The target was a gamma-glutamylcyclotransferase from Paenibacillaceae, possibly a single domain of the full protein. The site comprised helical residues and nearby loops, offering a mix of hydrophobic and acidic side chains.

Target sequence: MYGESGRHTIRVFVYGTLLPGMPNRHIIEPYVRAMQPGRVRGRLLDAGSYPALVLEPAIGLRFVRGNWTDIDADGLPVLDELEEFYGIEEKNDYERVWIRDADEPNHEGWVYVWPTARGYPEAAGDWWPDAASNSRNRS

The binder was a nanobody, which started as: EVQLVESGGGLVQAGGSLRLFCAASGFTVSSYFMAWLRQAPGKRREWVALITYAGRKIYADSVKDRFTISRDNAKNTVSLQMNSLKPEDTAIYFCARVSLREANLWGQGTQVTVSS

Structure prediction before any mutation:
Amino acid sequence: MYGESGRHTIRVFVYGTLLPGMPNRHIIEPYVRAMQPGRVRGRLLDAGSYPALVLEPAIGLRFVRGNWTDIDADGLPVLDELEEFYGIEEKNDYERVWIRDADEPNHEGWVYVWPTARGYPEAAGDWWPDAASNSRNRS
Amino acid sequence: EVQLVESGGGLVQAGGSLRLFCAASGFTVSSYFMAWLRQAPGKRREWVALITYAGRKIYADSVKDRFTISRDNAKNTVSLQMNSLKPEDTAIYFCARVSLREANLWGQGTQVTVSS
């Protein structure tokens, strides 16, 4: 984990407003070094202007598409701020957890999730850019 | 009640400097990511600079090393120092409140015109 400062990349599964072309992409763009598509087992929730993910590892019949995104490690504190993740056992909005891709077991990394659906409906489909364009006006 | 008011725009010669200000009311600027965007005539609105809760600063490549975003928590303001201005920096500049949980909020904007 601790090796070379400032040159490490970390892998984050991005499935929402940080995807290319989405409203918050610019927040992480300076840190992005590589991307590849993937998917994880869970439910994509529609909270209006943004999504959330609830993992379903035990029954894994639903999937959420996104990008495995390699970012410079310096970008992780920015993501933690945005997602309001302050640490394990802290009072967080999103939790940051380690997961594996649903199809490619060697693809693994961090993702920001909700532990529960919080009463929000599922998004229309498994790809937030499509769901967001159907449910909200583009700005 | 929630409002963002930009000021400090004007006409400036290429190579010059200008400082924009954003006064926020109805919320605390340190509780949000705050940003500057700009929109030139006939072009899409683009991000310019952003400051996080903890004060981390992020810039578009086109303005990096020339522009500086700052936040004054006591005055509840955000500012953008713009140096080495170029004609392509001509645009309406907007202050924005950015949140994962709410739609972004923009002010009315302030015009910056850079003459060659």
């Amino acid at each position: 984990m601790y090796g070379e400062s400032g040159r490490h990349t970390i892998r984050v599964f991005v499935y929402g407003t940080l995807l290319p072309g989405m409203p918050n992409r610019h927040i992480i763009e300076p840190y992005v070094r590589a991307m590849q598509p993937g998917r994880v087992r869970g439910r994509l929730l529609d909270a209006g202007s943004y999504p959330a993910l609830v993992l379903e590892p035990a029954i894994g019949l639903r999937f959420v598409r996104g990008n495995w995104t390699d970012i410079d490690a310096d970008g992780l504190p920015v993501l933690d701020e945005l997602e309001e993740f302050y640490g394990i056992e802290e009072k967080n909005d999103y939790e940051r957890v380690w997961i594996r891709d649903a199809d490619e077991p060697n693809h693994e990394g961090w993702v920001y999730v909700w532990p529960t659906a919080r009463g929000y409906p599922e998004a229309a489909g498994d790809w937030w850019p499509d769901a967001a364009s159907n449910s909200r006006n583009r700005s | 009640e929630v409002q963002l008011v930009e000021s400090g725009g004007g006409l400036v010669q290429a190579g010059g400097s200008l400082r924009l200000f954003c006064a926020a009311s109805g919320f605390t600027v340190s509780s949000y990511f705050m940003a500057w965007l700009r929109q030139a005539p006939g072009k899409r609105r683009e991000w310019v600079a952003l400051i996080t809760y903890a004060g981390r600063k992020i810039y578009a490549d086109s303005v990096k090393d020339r522009f500086t975003i700052s936040r004054d928590n006591a005055k509840n303001t955000v500012s953008l120092q713009m140096n080495s201005l170029k004609p392509e920096d001509t645009a309406i500049y907007f202050c924005a409140r950015v949140s994962l949980r709410e739609a972004n909020l923009w002010g009315q904007g302030t015009q910056v015109t850079v003459s060659s």

Residues are numbered sequentially along each chain, not by an antibody scheme. All structures and changes in binding described here were predicted, not measured.

In the starting model, binder Phe33, Trp47 and Leu50 lay against the target's helices, CDR2 surrounded target Glu81, and CDR3 reached toward target Tyr50, Asp93 and Tyr94. Each variant was built on and compared with the parent sequence, meaning the best design up to that point.

### Variant 1: positions 58 and 101

With serine in place of Ile58 in CDR2 and lysine in place of Arg101 in CDR3, the modelled interface improved. Ser58 still touched target Pro30 but gave up the isoleucine's packing on Tyr31 and Val78. Lys101 kept the arginine's contact with target Tyr50 and salt bridge to Asp93, and added a backbone hydrogen bond to Ser49. It lost the links to Leu82, Glu83 and Glu84 and sat near the like charge of Arg118. These contacts did not clearly explain the gain, and neither substitution could be credited alone. Both were carried forward.

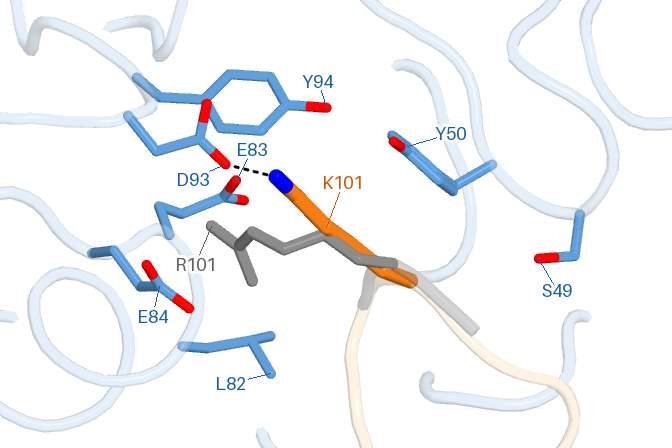
Lysine in place of Arg101 near target Ser49, Tyr50, Glu84 and Asp93, with the old side chain gray, the new one orange and target residues blue. Here and below, any dashes link polar atoms that lie close in one sampled model; the description keeps to bonds found in a majority of the models.

### Variant 2: positions 98 and 100

Aspartate in place of Val98 and arginine in place of Leu100, both in CDR3, weakened predicted binding. Asp98 hydrogen-bonded to target His26, which the valine had only grazed, while binder Trp47 lost its own bond to that histidine. Arg100 kept the leucine's packing on target Leu82, Glu83 and Tyr94, adding Tyr50 and a salt bridge to Glu83. The new polar contacts may not have repaid the cost of stripping water from charged groups.

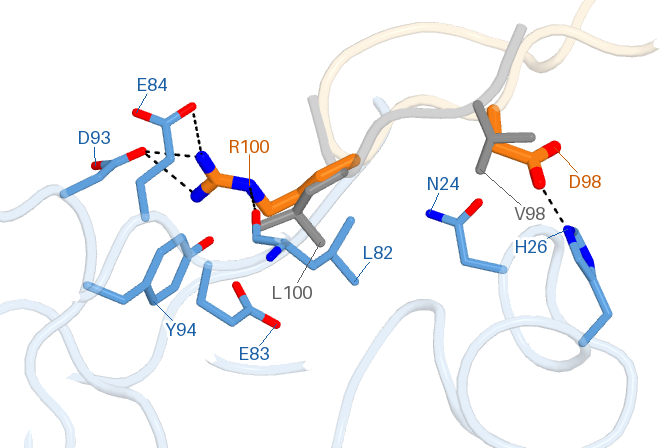
Aspartate in place of Val98 and arginine in place of Leu100, with target His26, Leu82, Glu83 and Tyr94.

### Variant 3: positions 54 and 99

Valine in place of Ala54 in CDR2, together with glycine in place of Ser99 in CDR3, was predicted to be strongly deleterious. Val54 retained the backbone hydrogen bond to target Glu81 and added packing there, while Gly99 lost only a faint contact with target Leu82. Such small differences did not account for the result, though glycine may have loosened CDR3, or the branched valine may have strained CDR2.

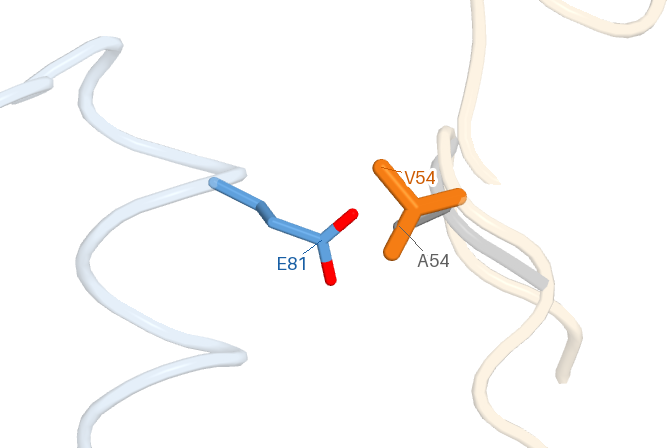
Valine in place of Ala54, beside target Glu81.

### Variant 4: position 50

Arginine in place of Leu50 in CDR2 made predicted binding much weaker. The leucine had rested on target Ile27, whereas the variant could not be placed reliably on the target. A charged group was probably a poor match for this hydrophobic patch.

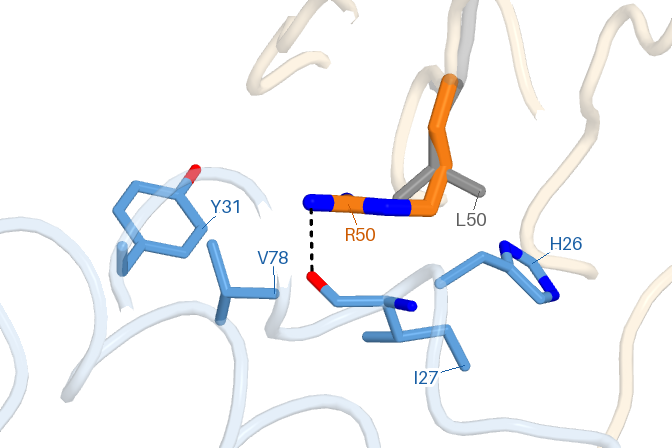
Arginine in place of Leu50, with target His26, Ile27, Tyr31 and Val78.

### Variant 5: position 54

On its own, arginine in place of Ala54 was predicted to be neutral, and the parent sequence was retained. Arg54 kept the backbone hydrogen bond to target Glu81 and lay against that residue without forming a salt bridge. The position evidently had room for a long side chain, but seemed to contribute mainly through its backbone.

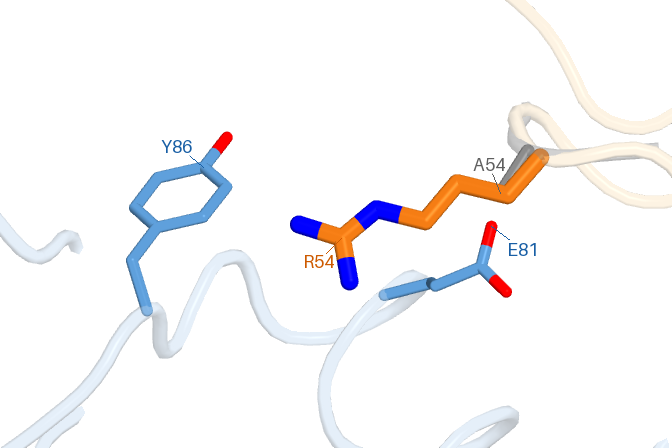
Arginine in place of Ala54, with target Glu81 and Tyr86.

### Variant 6: positions 100 and 101

The modelled interface deteriorated with glutamine in place of Leu100 and arginine in place of Lys101. Gln100 hydrogen-bonded to target Thr17 and Glu83 but lost the leucine's packing on Tyr94. Arg101 recovered its original contacts, including the salt bridge to target Glu84, and gave up the bond to Ser49. Either substitution could have been responsible, but again extra polar contacts brought no net benefit.

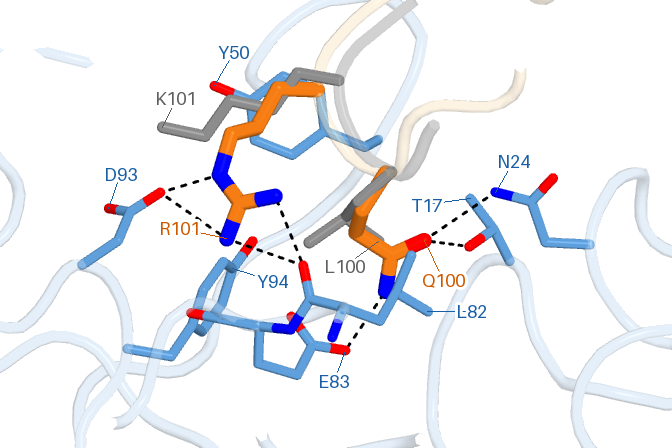
Glutamine in place of Leu100 and arginine in place of Lys101, with target Thr17, Glu83, Asp93 and Tyr94.

### Variant 7: position 103

Predicted binding was stronger with leucine in place of Ala103 in CDR3. The alanine had made no consistent contact, and the leucine merely brushed target Ser49, while binder Trp47 lost its hydrogen bond to target His26. The direct contacts offered little explanation, although the larger side chain may have helped support the loop. Leu103 joined the parent sequence.

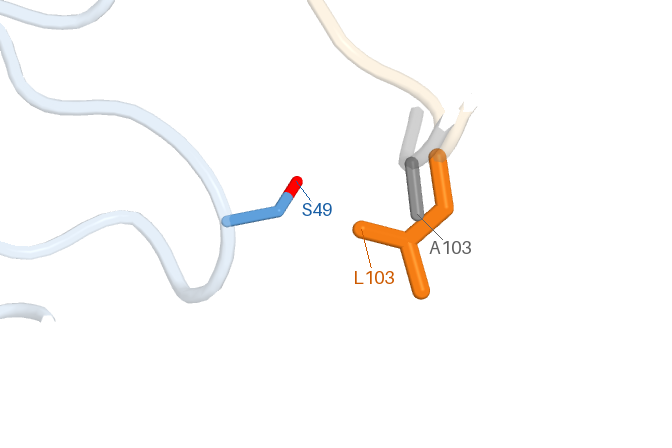
Leucine in place of Ala103, near target Ser49.

### Variant 8: positions 33 and 103

Leucine in place of Phe33 in CDR1 and tyrosine in place of Leu103 caused the modelled interface to deteriorate sharply. No dependable binding pose emerged. Phe33 had spanned target Ile27, Val78, Glu81 and Leu82, whereas Leu103 had been peripheral. Losing the broad aromatic ring was therefore the likelier cause, though it was not tested alone.

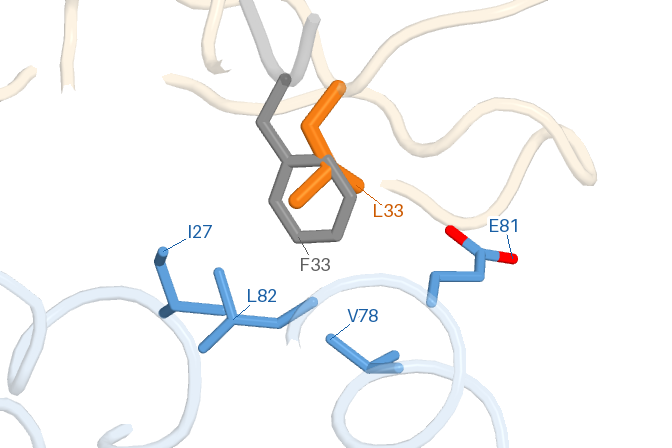
Leucine in place of Phe33, with target Ile27, Val78, Glu81 and Leu82.

### Variant 9: positions 57 and 104

Threonine in place of Lys57 in CDR2, paired with alanine in place of Asn104 in CDR3, was predicted to be beneficial. Thr57 skimmed target Tyr31 just as the lysine had, and Ala104 gave up the asparagine's faint contacts with target Pro23, Asn24 and His26. Neither formed a new contact to explain the gain, though trimming polar side chains at the rim may have let the interface settle. Both were kept.

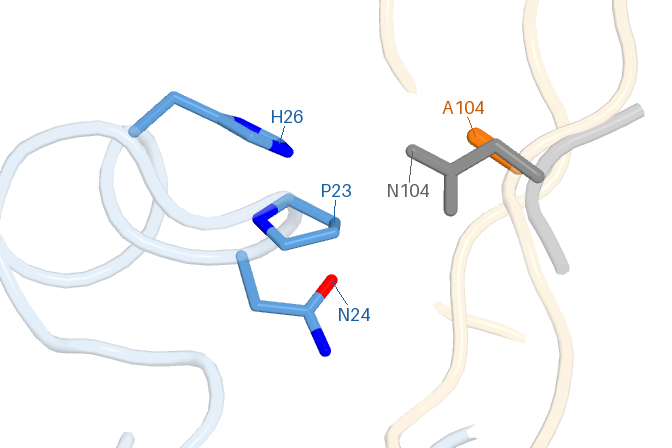
Alanine in place of Asn104, with target Pro23, Asn24 and His26.

### Variant 10: positions 57 and 100

With isoleucine in place of Thr57 and phenylalanine in place of Leu100, predicted binding was far weaker. Ile57 lost the slight contact with target Tyr31. Phe100 kept the leucine's partners and also reached target Tyr50, but binder Val98, which packed on target His26 in the parent sequence, no longer did so. The bulkier ring may have shifted CDR3, although a contribution from Ile57 could not be excluded.

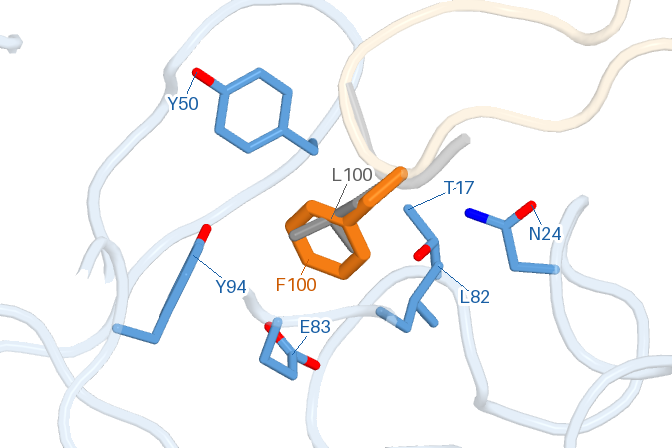
Phenylalanine in place of Leu100, with target Tyr50, Leu82, Glu83 and Tyr94.

### Variant 11: positions 56 and 100

Histidine in place of Arg56 in CDR2 and glutamate in place of Leu100 were together predicted to be highly deleterious. His56 traded the arginine's salt bridge to target Glu81 for a hydrogen bond, and packed on Val78 instead of Pro77. Glu100 hydrogen-bonded to target Thr17, but lost Tyr94 and brought a negative charge close to Glu83. Both substitutions plausibly worsened the charge match with this acidic surface.

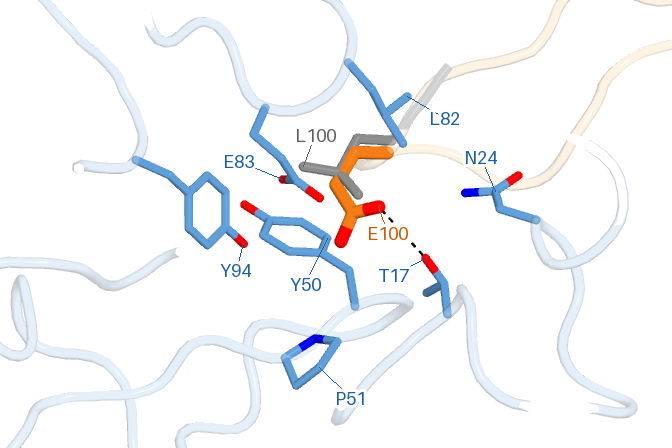
Glutamate in place of Leu100, with target Thr17, Leu82, Glu83 and Tyr94.

### Variant 12: position 100

The modelled interface deteriorated greatly with isoleucine in place of Leu100. Ile100 packed only on target Leu82, losing Glu83 and Tyr94, and binder Val98 stopped packing on target His26. Isoleucine has the same size and similar hydrophobicity but branches closer to the backbone, so this single substitution suggested that the pocket selected for shape.

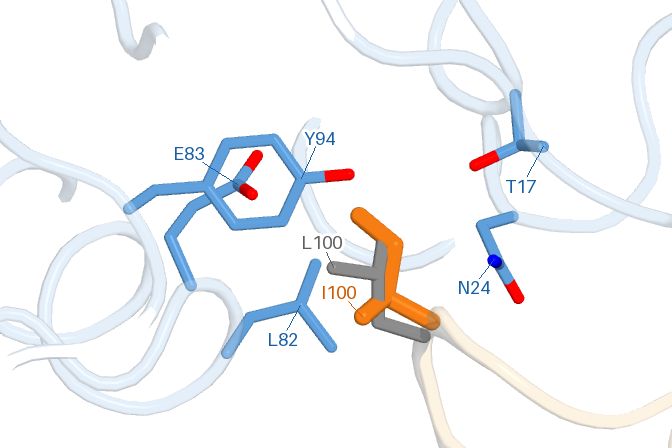
Isoleucine in place of Leu100, with target Leu82, Glu83 and Tyr94.

### Variant 13: positions 50 and 53

Tryptophan in place of Leu50 and lysine in place of Tyr53, both in CDR2, gave weaker predicted binding. Trp50 extended the leucine's packing from target Ile27 to Tyr31 and Val78, and hydrogen-bonded to the backbone of His26. Lys53 kept the backbone bond to target Glu81 and gained a salt bridge to Glu84, but lost the tyrosine's packing on Glu81. That loss, or crowding by the tryptophan, may have outweighed the additions.

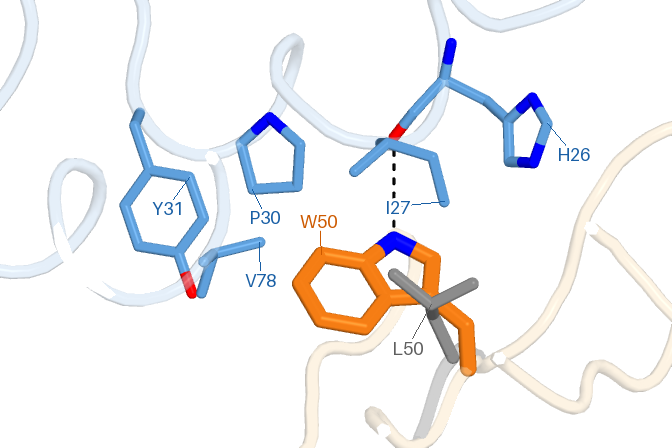
Tryptophan in place of Leu50, with target His26, Ile27, Tyr31 and Val78.

### Variant 14: position 98

Predicted binding became much weaker with serine in place of Val98. In the parent sequence the valine packed on target His26 and Ile27, whereas serine only grazed Asn24 and His26. This pointed to a need for nonpolar bulk here, consistent with the earlier variant carrying aspartate.

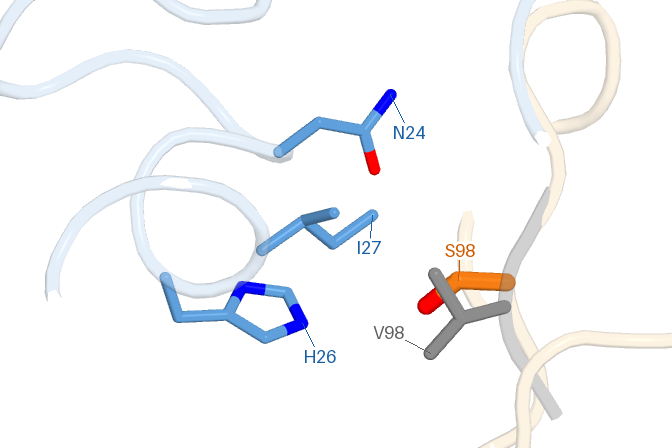
Serine in place of Val98, with target Asn24, His26 and Ile27.

### Variant 15: position 53

Aspartate in place of Tyr53 was predicted to be severely deleterious. The tyrosine had both packed on target Glu81 and bonded to it through the backbone, and the variant had no well-defined pose. Removing the ring and placing a carboxylate near target Glu81 and Glu84 probably combined lost packing with repulsion.

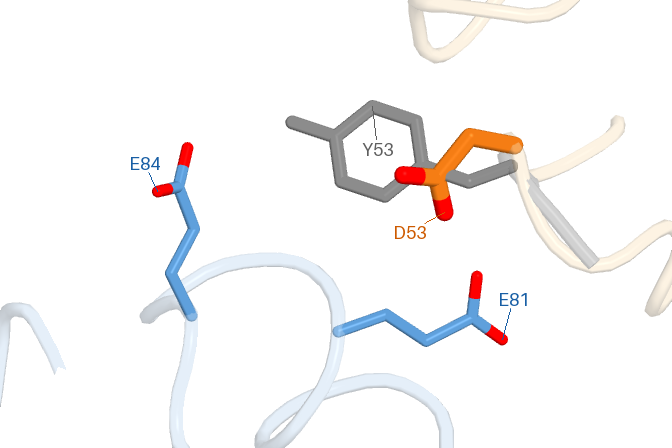
Aspartate in place of Tyr53, with the variant laid onto the earlier design's pose beside target Glu81 and Glu84.

### Variant 16: position 52

With aspartate in place of Thr52 in CDR2, the modelled interface deteriorated markedly. Thr52 had packed on target Val78 and hydrogen-bonded to Glu81, but the variant's placement was uncertain. A charged aspartate cannot donate that hydrogen bond and would be expected to repel the glutamate.

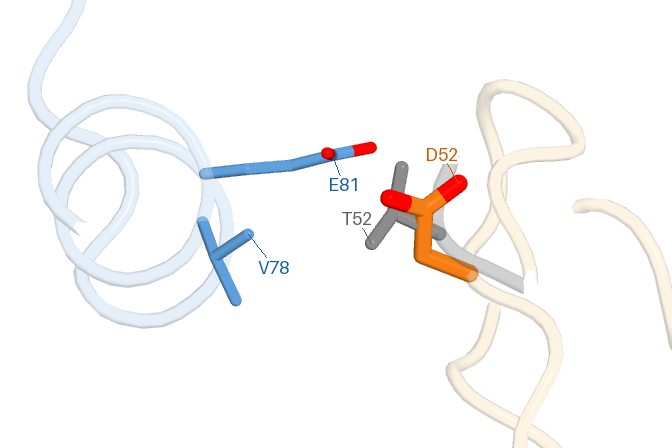
Aspartate in place of Thr52, with target Val78 and Glu81.

### Variant 17: positions 53 and 54

Proline in place of Tyr53 and glycine in place of Ala54 left predicted binding far weaker. Gly54 preserved its backbone hydrogen bond to target Glu81, but Pro53 lost both the bond and the packing, and binder Val98 no longer packed on target His26. Proline lacks a backbone NH to donate, making it the likelier cause, though glycine may also have loosened the turn.

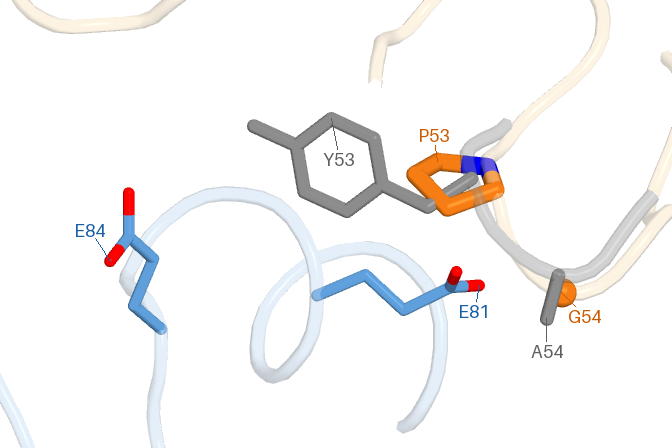
Proline in place of Tyr53 and glycine in place of Ala54, with target Glu81 and Glu84.

### Variant 18: positions 59 and 100

The combination of leucine in place of Tyr59 in CDR2 and phenylalanine in place of Leu100 was predicted to be strongly deleterious. Leu59 lost a marginal contact with target Pro30, and binder Ser58 lost its packing there too. Phe100 again added target Tyr50 while binder Val98 lost its packing on target His26. The recurrence suggested that the ring displaced CDR3, although phenylalanine was never tested alone.

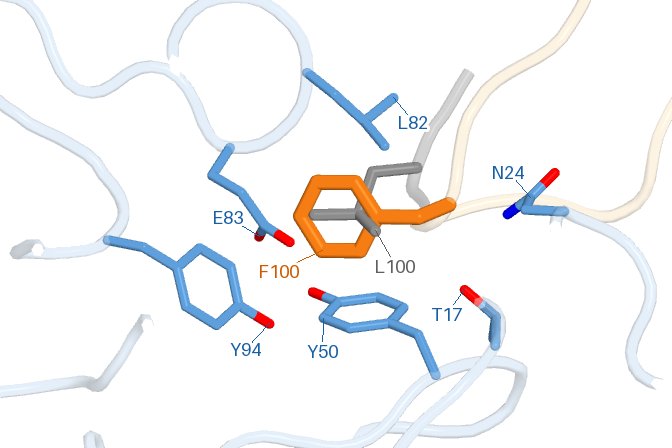
Phenylalanine in place of Leu100, surrounded by target Tyr50, Leu82, Glu83 and Tyr94.

### The resulting design

The best design was variant 9, which carried Thr57, Ser58, Lys101, Leu103 and Ala104. Its predicted binding was much stronger than that of the starting nanobody, and its interface was modelled with confidence.

Final sequence: EVQLVESGGGLVQAGGSLRLFCAASGFTVSSYFMAWLRQAPGKRREWVALITYAGRTSYADSVKDRFTISRDNAKNTVSLQMNSLKPEDTAIYFCARVSLKELALWGQGTQVTVSS

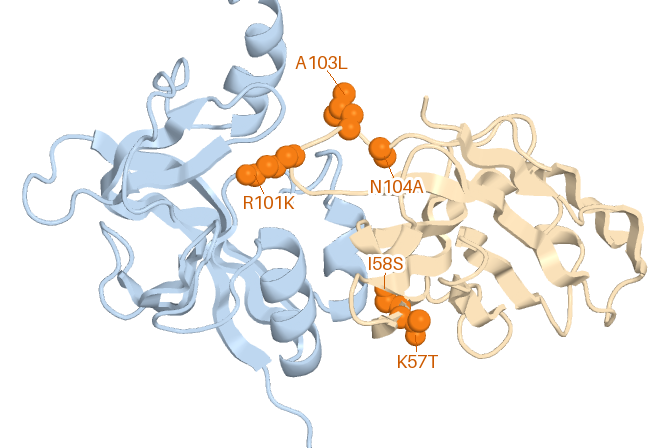
The whole final complex, with the target pale blue, the binder pale orange and side chains that differ from the start as orange spheres.

The predictions favored a closely fitted hydrophobic center, with binder Phe33 across target Ile27, Val78 and Leu82, Leu50 on Ile27, and Val98 on His26 and Ile27. Binder position 100 was best served by leucine, lying against target Leu82, Glu83 and Tyr94. Even isoleucine fell well short there.

Around target Glu81, the models favored hydrogen-bond donors and a positive charge, supplied by binder Thr52, the backbone of Tyr53 and Ala54, and Arg56. The ring of Tyr53 added packing, while position 54 tolerated arginine. Binder Lys101 paired with target Asp93, although its advantage over arginine was never isolated.

The predictions argued against acidic residues at binder positions 52 and 53, proline at 53, and charged or polar replacements in the hydrophobic center. Extra contacts were no guarantee of stronger predicted binding. The gains came from variants that changed the rim, at positions 57, 58, 101, 103 and 104, and left the central side chains in place.